A glutamate projects from a helix of the target, a thioredoxin from Actinomycetes, close to aspartates on a neighbouring loop. Beside this acidic patch lies a nonpolar one, and a nanobody binder is modelled across both. All structures and outcomes here come from computation rather than experiment.

Target sequence: MSDHATVTVTDDSFQDDVVSSNKPVLVDFWATWCGPCKMVAPVLEEIAKDHGDALTIAKLDVDANPETARAFQVTSIPTLILFQNGEATKRIVGAKSKSALLRELDGVV

Starting nanobody: QVQLVESGGGLVQAGGSLRLSCAASRSLDGIYSIGWYRQAPGKQRELVADIILRTRTKYADSVKGRFTIARDNAKNTAYLQMNSLKPEDTAVYYCNASELSNPSKRLWGQGTQVTVSS

Predicted starting complex, target first:
Amino acid sequence: MSDHATVTVTDDSFQDDVVSSNKPVLVDFWATWCGPCKMVAPVLEEIAKDHGDALTIAKLDVDANPETARAFQVTSIPTLILFQNGEATKRIVGAKSKSALLRELDGVV
Amino acid sequence: QVQLVESGGGLVQAGGSLRLSCAASRSLDGIYSIGWYRQAPGKQRELVADIILRTRTKYADSVKGRFTIARDNAKNTAYLQMNSLKPEDTAVYYCNASELSNPSKRLWGQGTQVTVSS
Repeated sequence: MSDHATVTVTDDSFQDDVVSSNKPVLVDFWATWCGPCKMVAPVLEEIAKDHGDALTIAKLDVDANPETARAFQVTSIPTLILFQNGEATKRIVGAKSKSALLRELDGVV
Repeated sequence: QVQLVESGGGLVQAGGSLRLSCAASRSLDGIYSIGWYRQAPGKQRELVADIILRTRTKYADSVKGRFTIARDNAKNTAYLQMNSLKPEDTAVYYCNASELSNPSKRLWGQGTQVTVSS
């Protein structure tokens, strides 16, 4: 099976895993208490499997990693932020279907 | 873009201490990282210390336990406290920062010379 699964990132690893990444990184800001986040998780696993060569899917728990969430002004979850060459280029707020997410990622995947 | 001005360099005897300052032209709330690199003659510029986000510090192995980086948000300034200085710490020390708008783009000050005599 491919190793294009989602990647866990933290306040400590964000620099290396997201900012310094050679691939675009879609960061899922989530928490264990967030029902809609759980609905998005399997969709993100599918995208990671299907498009892992073009895009990394990262997951960041906002309760455990408040510095990154605060820095990027994540005030509701789920929020997905696309980083390209270390720059935040798109923000997707709320749970979305796979087709809606892929539409937002047009030109990336 | 933020502008960075270093100060506090100079000549010091081995075993001594110096405190470098890096004044930023805007609020550190907009800064993703701020820190220090150094370059000795004939060598590549190397990381010394960095604060990523607000509290995540990173140090080169060669300075761990001797150097401490801190930020003062009220003064928009980062500090590098350098203790137990050694001749091999002699270098030009550059402040650097990146902004939240583009965390991967490093912006540099003009540098301040630190010379440690034996």

Residues are numbered sequentially along each chain, not by an antibody scheme. Each variant is made from, and compared with, the reference: the best design so far, initially the starting nanobody.

## Variant 1: S104T

Q: Is the S104T variant predicted to be the better binder here?

A: No, it is predicted to be far worse. The binder's Ser104, in CDR3, hydrogen-bonds to the backbone of target Asn85. Threonine keeps the hydroxyl, yet no reliable pose emerges, suggesting that its extra methyl group crowds the target's loop.

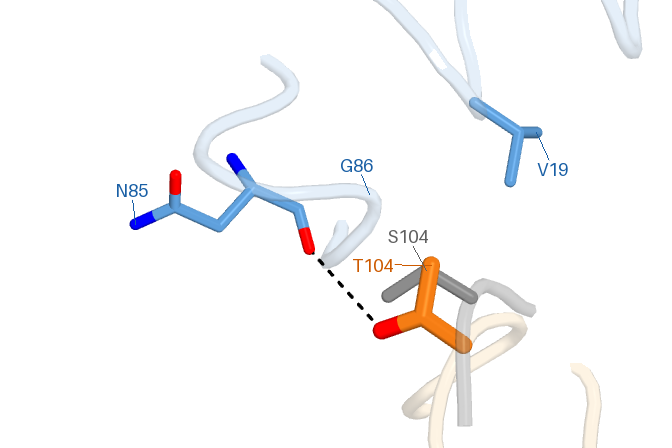
S104T near target Val19, Asn85 and Gly86, with the old side chain gray, the new one orange and target residues blue. Only one of the repeated predictions is pictured each time, with dashes for its possible hydrogen bonds; some don't hold up in repeat predictions, and the text doesn't count them.

## Variant 2: R56K

Q: Which is expected to bind more tightly, the R56K variant or the reference?

A: The reference. Its Arg56, in CDR2, rests against target Asp11 and forms salt bridges with Asp11, Asp12 and Glu67. Lysine keeps the charge but leaves the binder's placement uncertain. Arginine's broad guanidinium group probably spans these carboxylates better than a single amino group can.

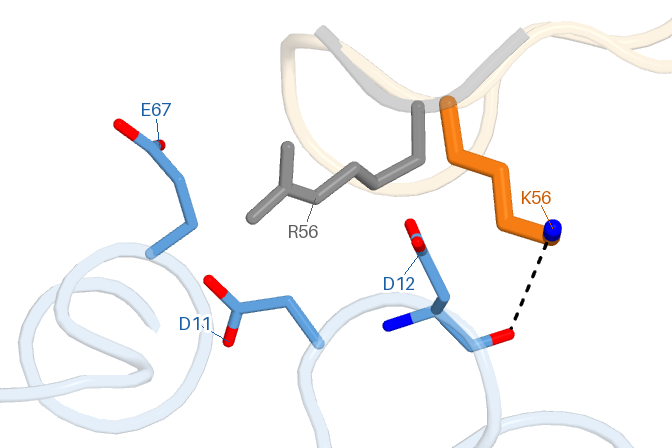
R56K beside target Asp11, Asp12 and Glu67.

## Variant 3: L100Y

Q: Would L100Y be a step backward for this binder?

A: Yes, predicted binding worsens. Leu100 in CDR3 lies against the target's nonpolar Ala71 and Phe72. With tyrosine the complex cannot be modelled with confidence, perhaps because the ring is too bulky for this spot.

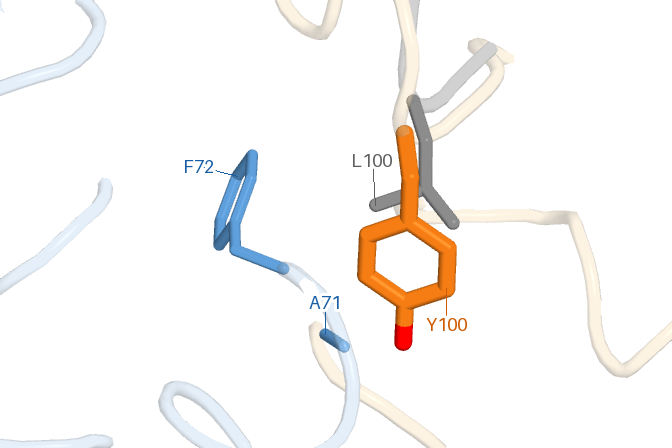
L100Y beside target Ala71 and Phe72.

## Variant 4: S104V

Q: Does S104V compromise recognition of the target?

A: Yes, modelled recognition is compromised. Valine cannot make serine's hydrogen bond to target Asn85, and no dependable pose is found. Since threonine also fares poorly despite its hydroxyl, the branched shape they share is the likelier problem.

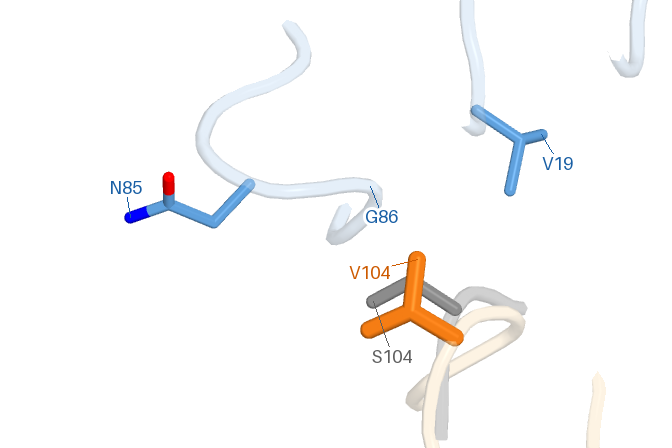
S104V near target Val19, Asn85 and Gly86.

## Variant 5: R56N

Q: Assess whether R56N damages binding to the target.

A: It does; computed binding suffers. Short, neutral asparagine only grazes target Asp11, Asp12 and Glu67, where arginine makes salt bridges. The binder's Leu53 also loses its contact with Asp11, so Arg56 may help seat the surrounding loop.

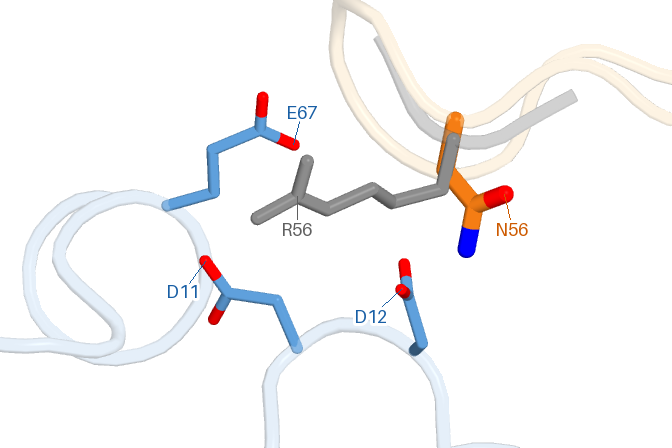
R56N with target Asp11, Asp12 and Glu67.

## Variant 6: L28I

Q: Explain whether the L28I variant gains or loses affinity compared with the reference.

A: It is predicted to lose affinity. Neither leucine nor isoleucine at this CDR1 position touches the target consistently, yet the binder's Arg54 and Thr55 lose their backbone hydrogen bonds to target Glu67. The effect seems indirect, possibly passed on through the packing of the binder's loops.

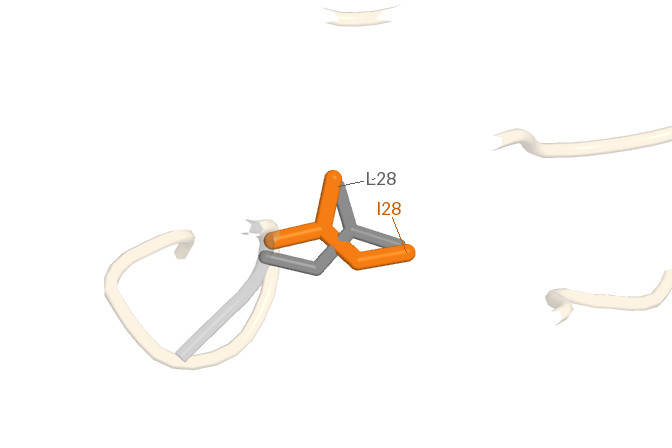
L28I, with no target residue close enough to be drawn.

## Variant 7: Y32F

Q: Is the Y32F variant predicted to be the better binder here?

A: No, it is predicted to be worse. Tyr32 in CDR1 nestles against target Phe14, Gln15 and Val19 and hydrogen-bonds to Gln15. Phenylalanine preserves the packing but loses that bond, which points to a useful role for the hydroxyl.

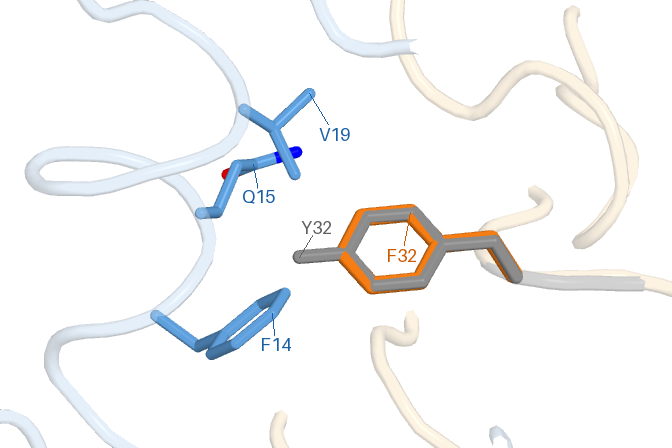
Y32F beside target Phe14, Gln15 and Val19.

## Variant 8: I52V

Q: Compare the I52V variant with the reference: which binds more tightly?

A: Neither; they look equivalent in the prediction. Ile52 in CDR2 leans on target Gln15, while the shorter valine just brushes Gln15 and Glu67. That packing apparently contributes little, and the reference keeps isoleucine.

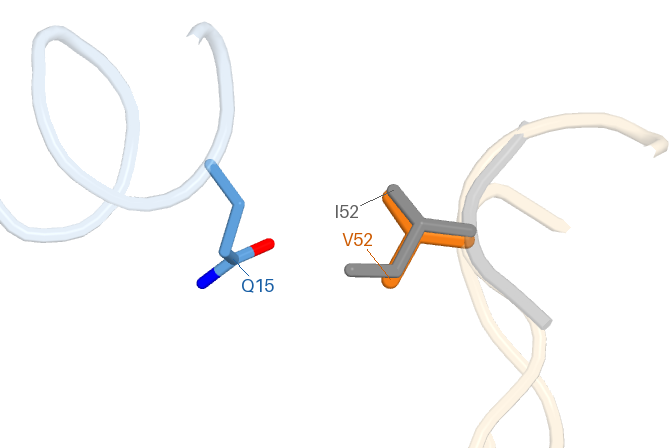
I52V beside target Gln15.

## Variant 9: P103Y

Q: Would P103Y be a step backward for this binder?

A: Yes, predicted binding worsens greatly. Pro103 in CDR3 sits against target Val19, and tyrosine leaves no trustworthy pose. The edit both adds bulk and removes proline's restraint on the backbone, and either could be responsible.

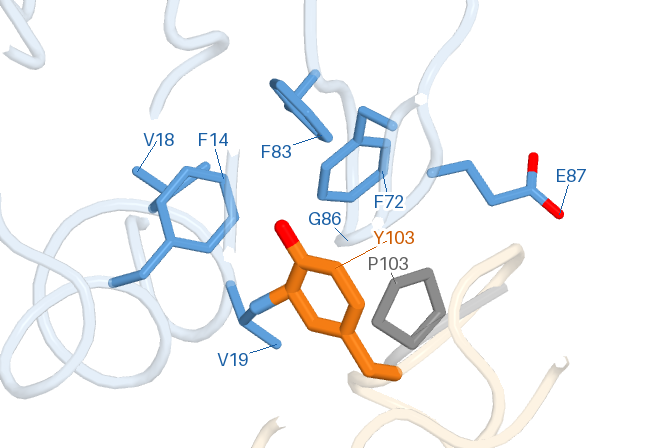
P103Y among target Phe14, Val18, Val19, Phe72, Phe83, Gly86 and Glu87.

## Variant 10: L100F

Q: Does L100F compromise recognition of the target?

A: Yes, modelled recognition is severely compromised. Leucine's fit against target Ala71 and Phe72 gives way to an uncertain pose. Phenylalanine lacks tyrosine's hydroxyl and still does badly, so the aromatic ring itself seems a poor match.

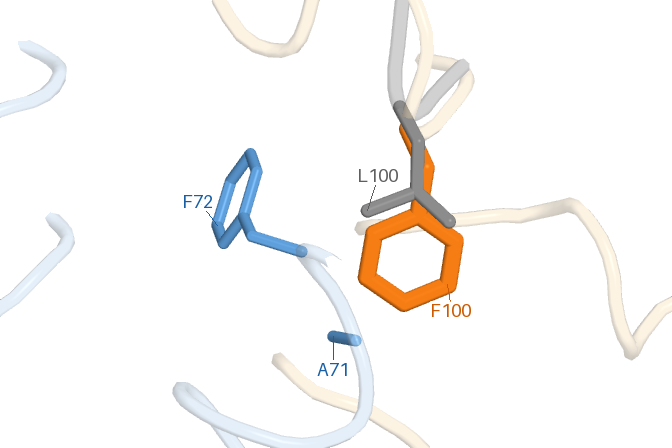
L100F beside target Ala71 and Phe72.

## Variant 11: L100E

Q: Assess whether L100E damages binding to the target.

A: It does; computed binding suffers badly, and the binder finds no convincing placement. Glutamate puts a charge where leucine meets target Ala71 and Phe72. Shielding a carboxylate from water is costly, and the target's nearby Arg70 apparently does not compensate.

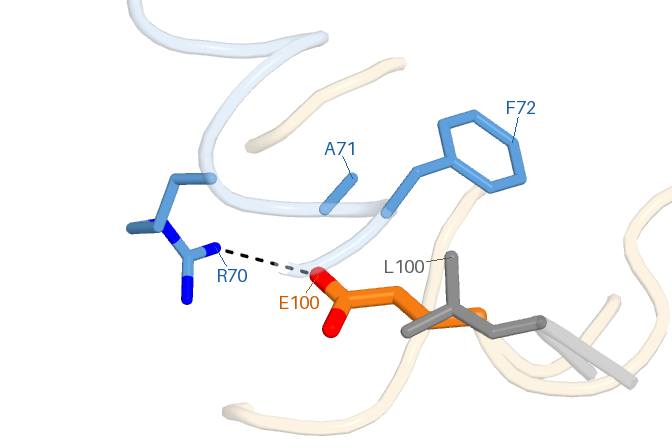
L100E near target Arg70, Ala71 and Phe72.

## Variant 12: R56E

Q: Explain whether the R56E variant gains or loses affinity compared with the reference.

A: It is predicted to lose a great deal. Glutamate replaces arginine's positive charge with a negative one facing target Asp11, Asp12 and Glu67. No firm pose results, as would be expected if repulsion takes the place of salt bridges.

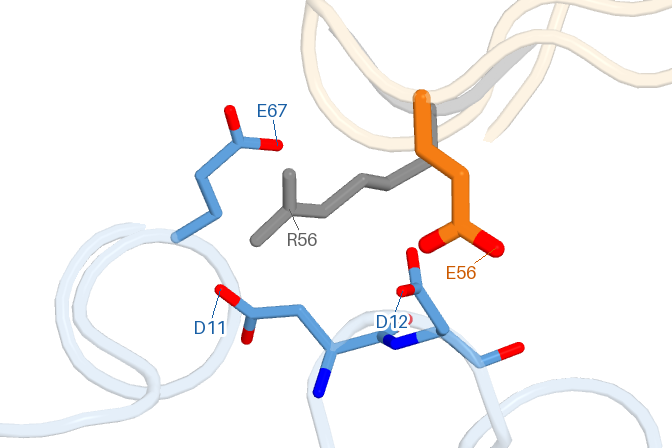
R56E laid onto the earlier design's pose, with target Asp11, Asp12 and Glu67.

## Variant 13: R56D

Q: Is the R56D variant predicted to be the better binder here?

A: No, it is predicted to be far worse. Aspartate likewise cannot replace arginine's salt bridges to the target's acidic patch, and the pose is again unresolved. Both acids fare worse than lysine or asparagine, suggesting that negative charge adds its own penalty.

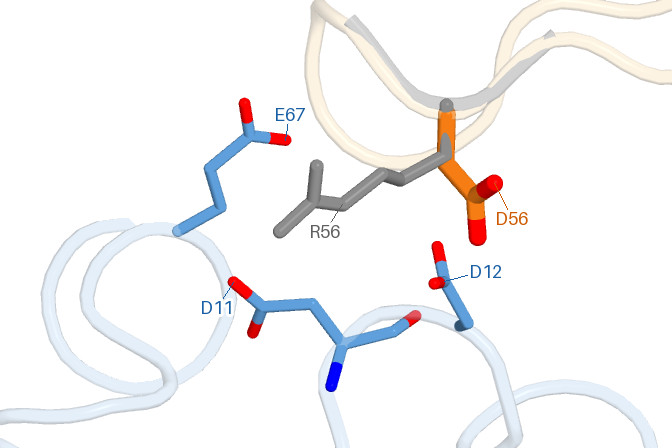
R56D laid onto the earlier design's pose, with target Asp11, Asp12 and Glu67.

## Variant 14: S104A

Q: Which is expected to bind more tightly, the S104A variant or the reference?

A: The S104A variant. Alanine gives up serine's hydrogen bond to target Asn85 and instead tucks against Gly86. That bond appears dispensable, and a small methyl group probably fits close to the glycine where branched side chains cannot. S104A joins the reference.

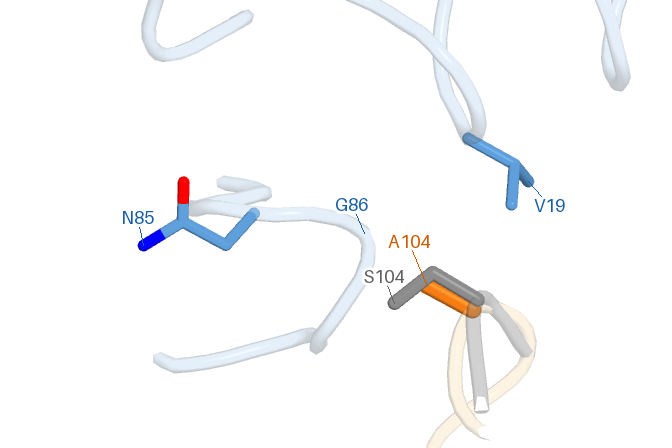
S104A near target Val19, Asn85 and Gly86.

## Variant 15: I52Y

Q: Would I52Y be a step backward for this binder?

A: Yes, predicted binding worsens sharply. Tyrosine loses isoleucine's contact with target Gln15 and only skims Asp11 and Asp12. The binder's Arg54 now lies against target Arg70, but both Arg54 and Thr55 lose their backbone hydrogen bonds to Glu67, and Thr55 no longer packs there. The large ring seems to push CDR2 out of position.

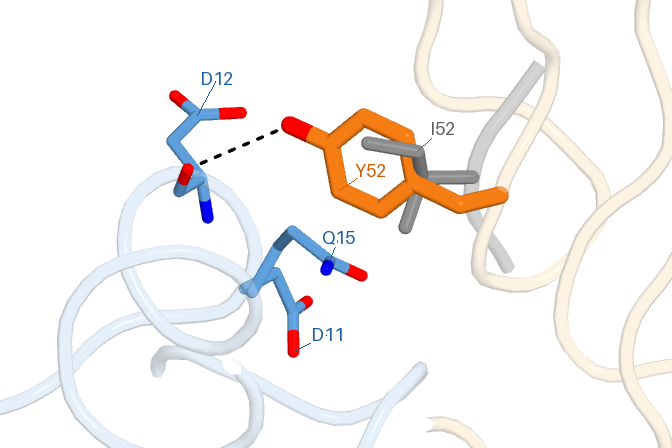
I52Y near target Asp11, Asp12 and Gln15.

## Variant 16: R54Y

Q: Does R54Y compromise recognition of the target?

A: No, modelled recognition improves. Arg54 in CDR2 makes a backbone hydrogen bond to target Glu67 but holds its positive charge near target Arg70. Tyrosine keeps the bond and lays its ring against Glu67, Arg70 and Ala71. Relief of repulsion and added packing probably both help. The reference now carries R54Y+S104A.

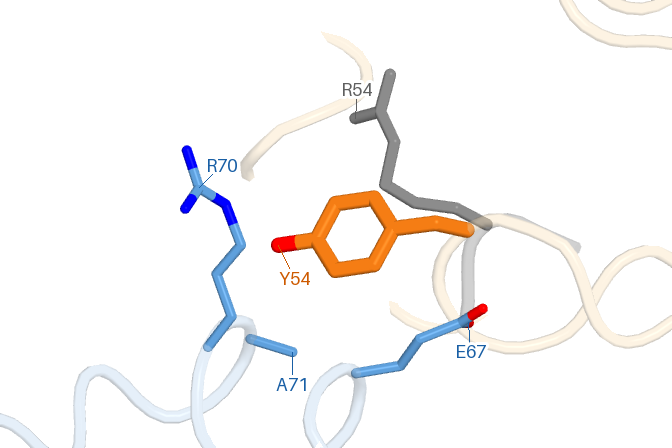
R54Y beside target Glu67, Arg70 and Ala71.

## Variant 17: A104W

Q: Assess whether A104W damages binding to the target.

A: It does; computed binding suffers heavily. Alanine fits against target Gly86, whereas tryptophan yields no credible pose. Together with the threonine and valine results, this suggests room for only a very small side chain.

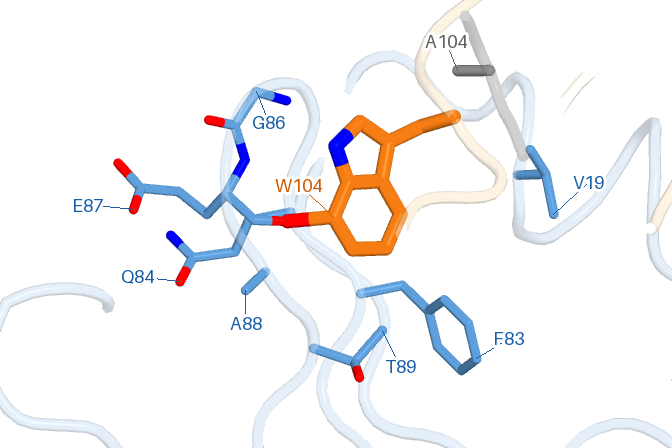
A104W among target Val19, Phe83, Gln84, Gly86, Glu87, Ala88 and Thr89.

## Variant 18: L100P

Q: Explain whether the L100P variant gains or loses affinity compared with the reference.

A: It is predicted to gain affinity. Proline retains leucine's contacts with target Ala71 and Phe72. Elsewhere, the binder's Asp29 gains a salt bridge with target Arg70, and its Tyr32 reaches Phe72. The compact, rigid ring may shape CDR3 so that CDR1 can settle closer. L100P is carried forward.

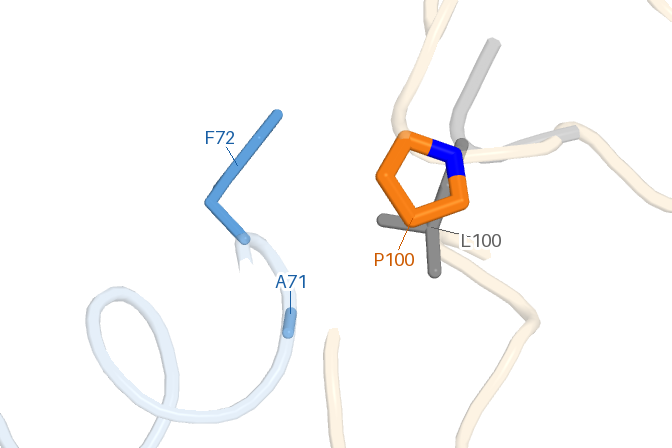
L100P beside target Ala71 and Phe72.

## What this target wants from a binder

The best design overall carries R54Y+L100P+S104A. It is predicted to bind far better than the starting nanobody, with a confidently modelled interface.

Final nanobody: QVQLVESGGGLVQAGGSLRLSCAASRSLDGIYSIGWYRQAPGKQRELVADIILYTRTKYADSVKGRFTIARDNAKNTAYLQMNSLKPEDTAVYYCNASEPSNPAKRLWGQGTQVTVSS

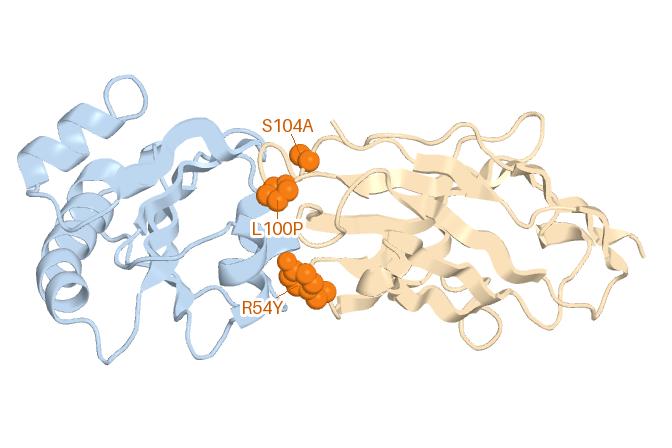
The final complex, with the target pale blue, the binder pale orange and the side chains that differ from the start as orange spheres.

At the target's acidic patch of Asp11, Asp12 and Glu67, the predictions favor arginine at binder position 56, with the backbone of positions 54 and 55 hydrogen-bonded to Glu67. Near target Arg70 they favor tyrosine over arginine at 54, while binder Asp29 supplies an opposite charge.

Across the nonpolar surface of target Phe14, Val19, Ala71 and Phe72, they favor compact prolines at binder positions 100 and 103, and tyrosine at 32, whose hydroxyl can reach target Gln15. Binder position 104 does best with alanine against target Gly86. Position 52 accepts isoleucine or valine, and position 28 prefers leucine to isoleucine despite making no steady contact.

The predictions argue against acids at 56 or 100, aromatic rings at 52, 100, 103 or 104, and branched side chains at 104.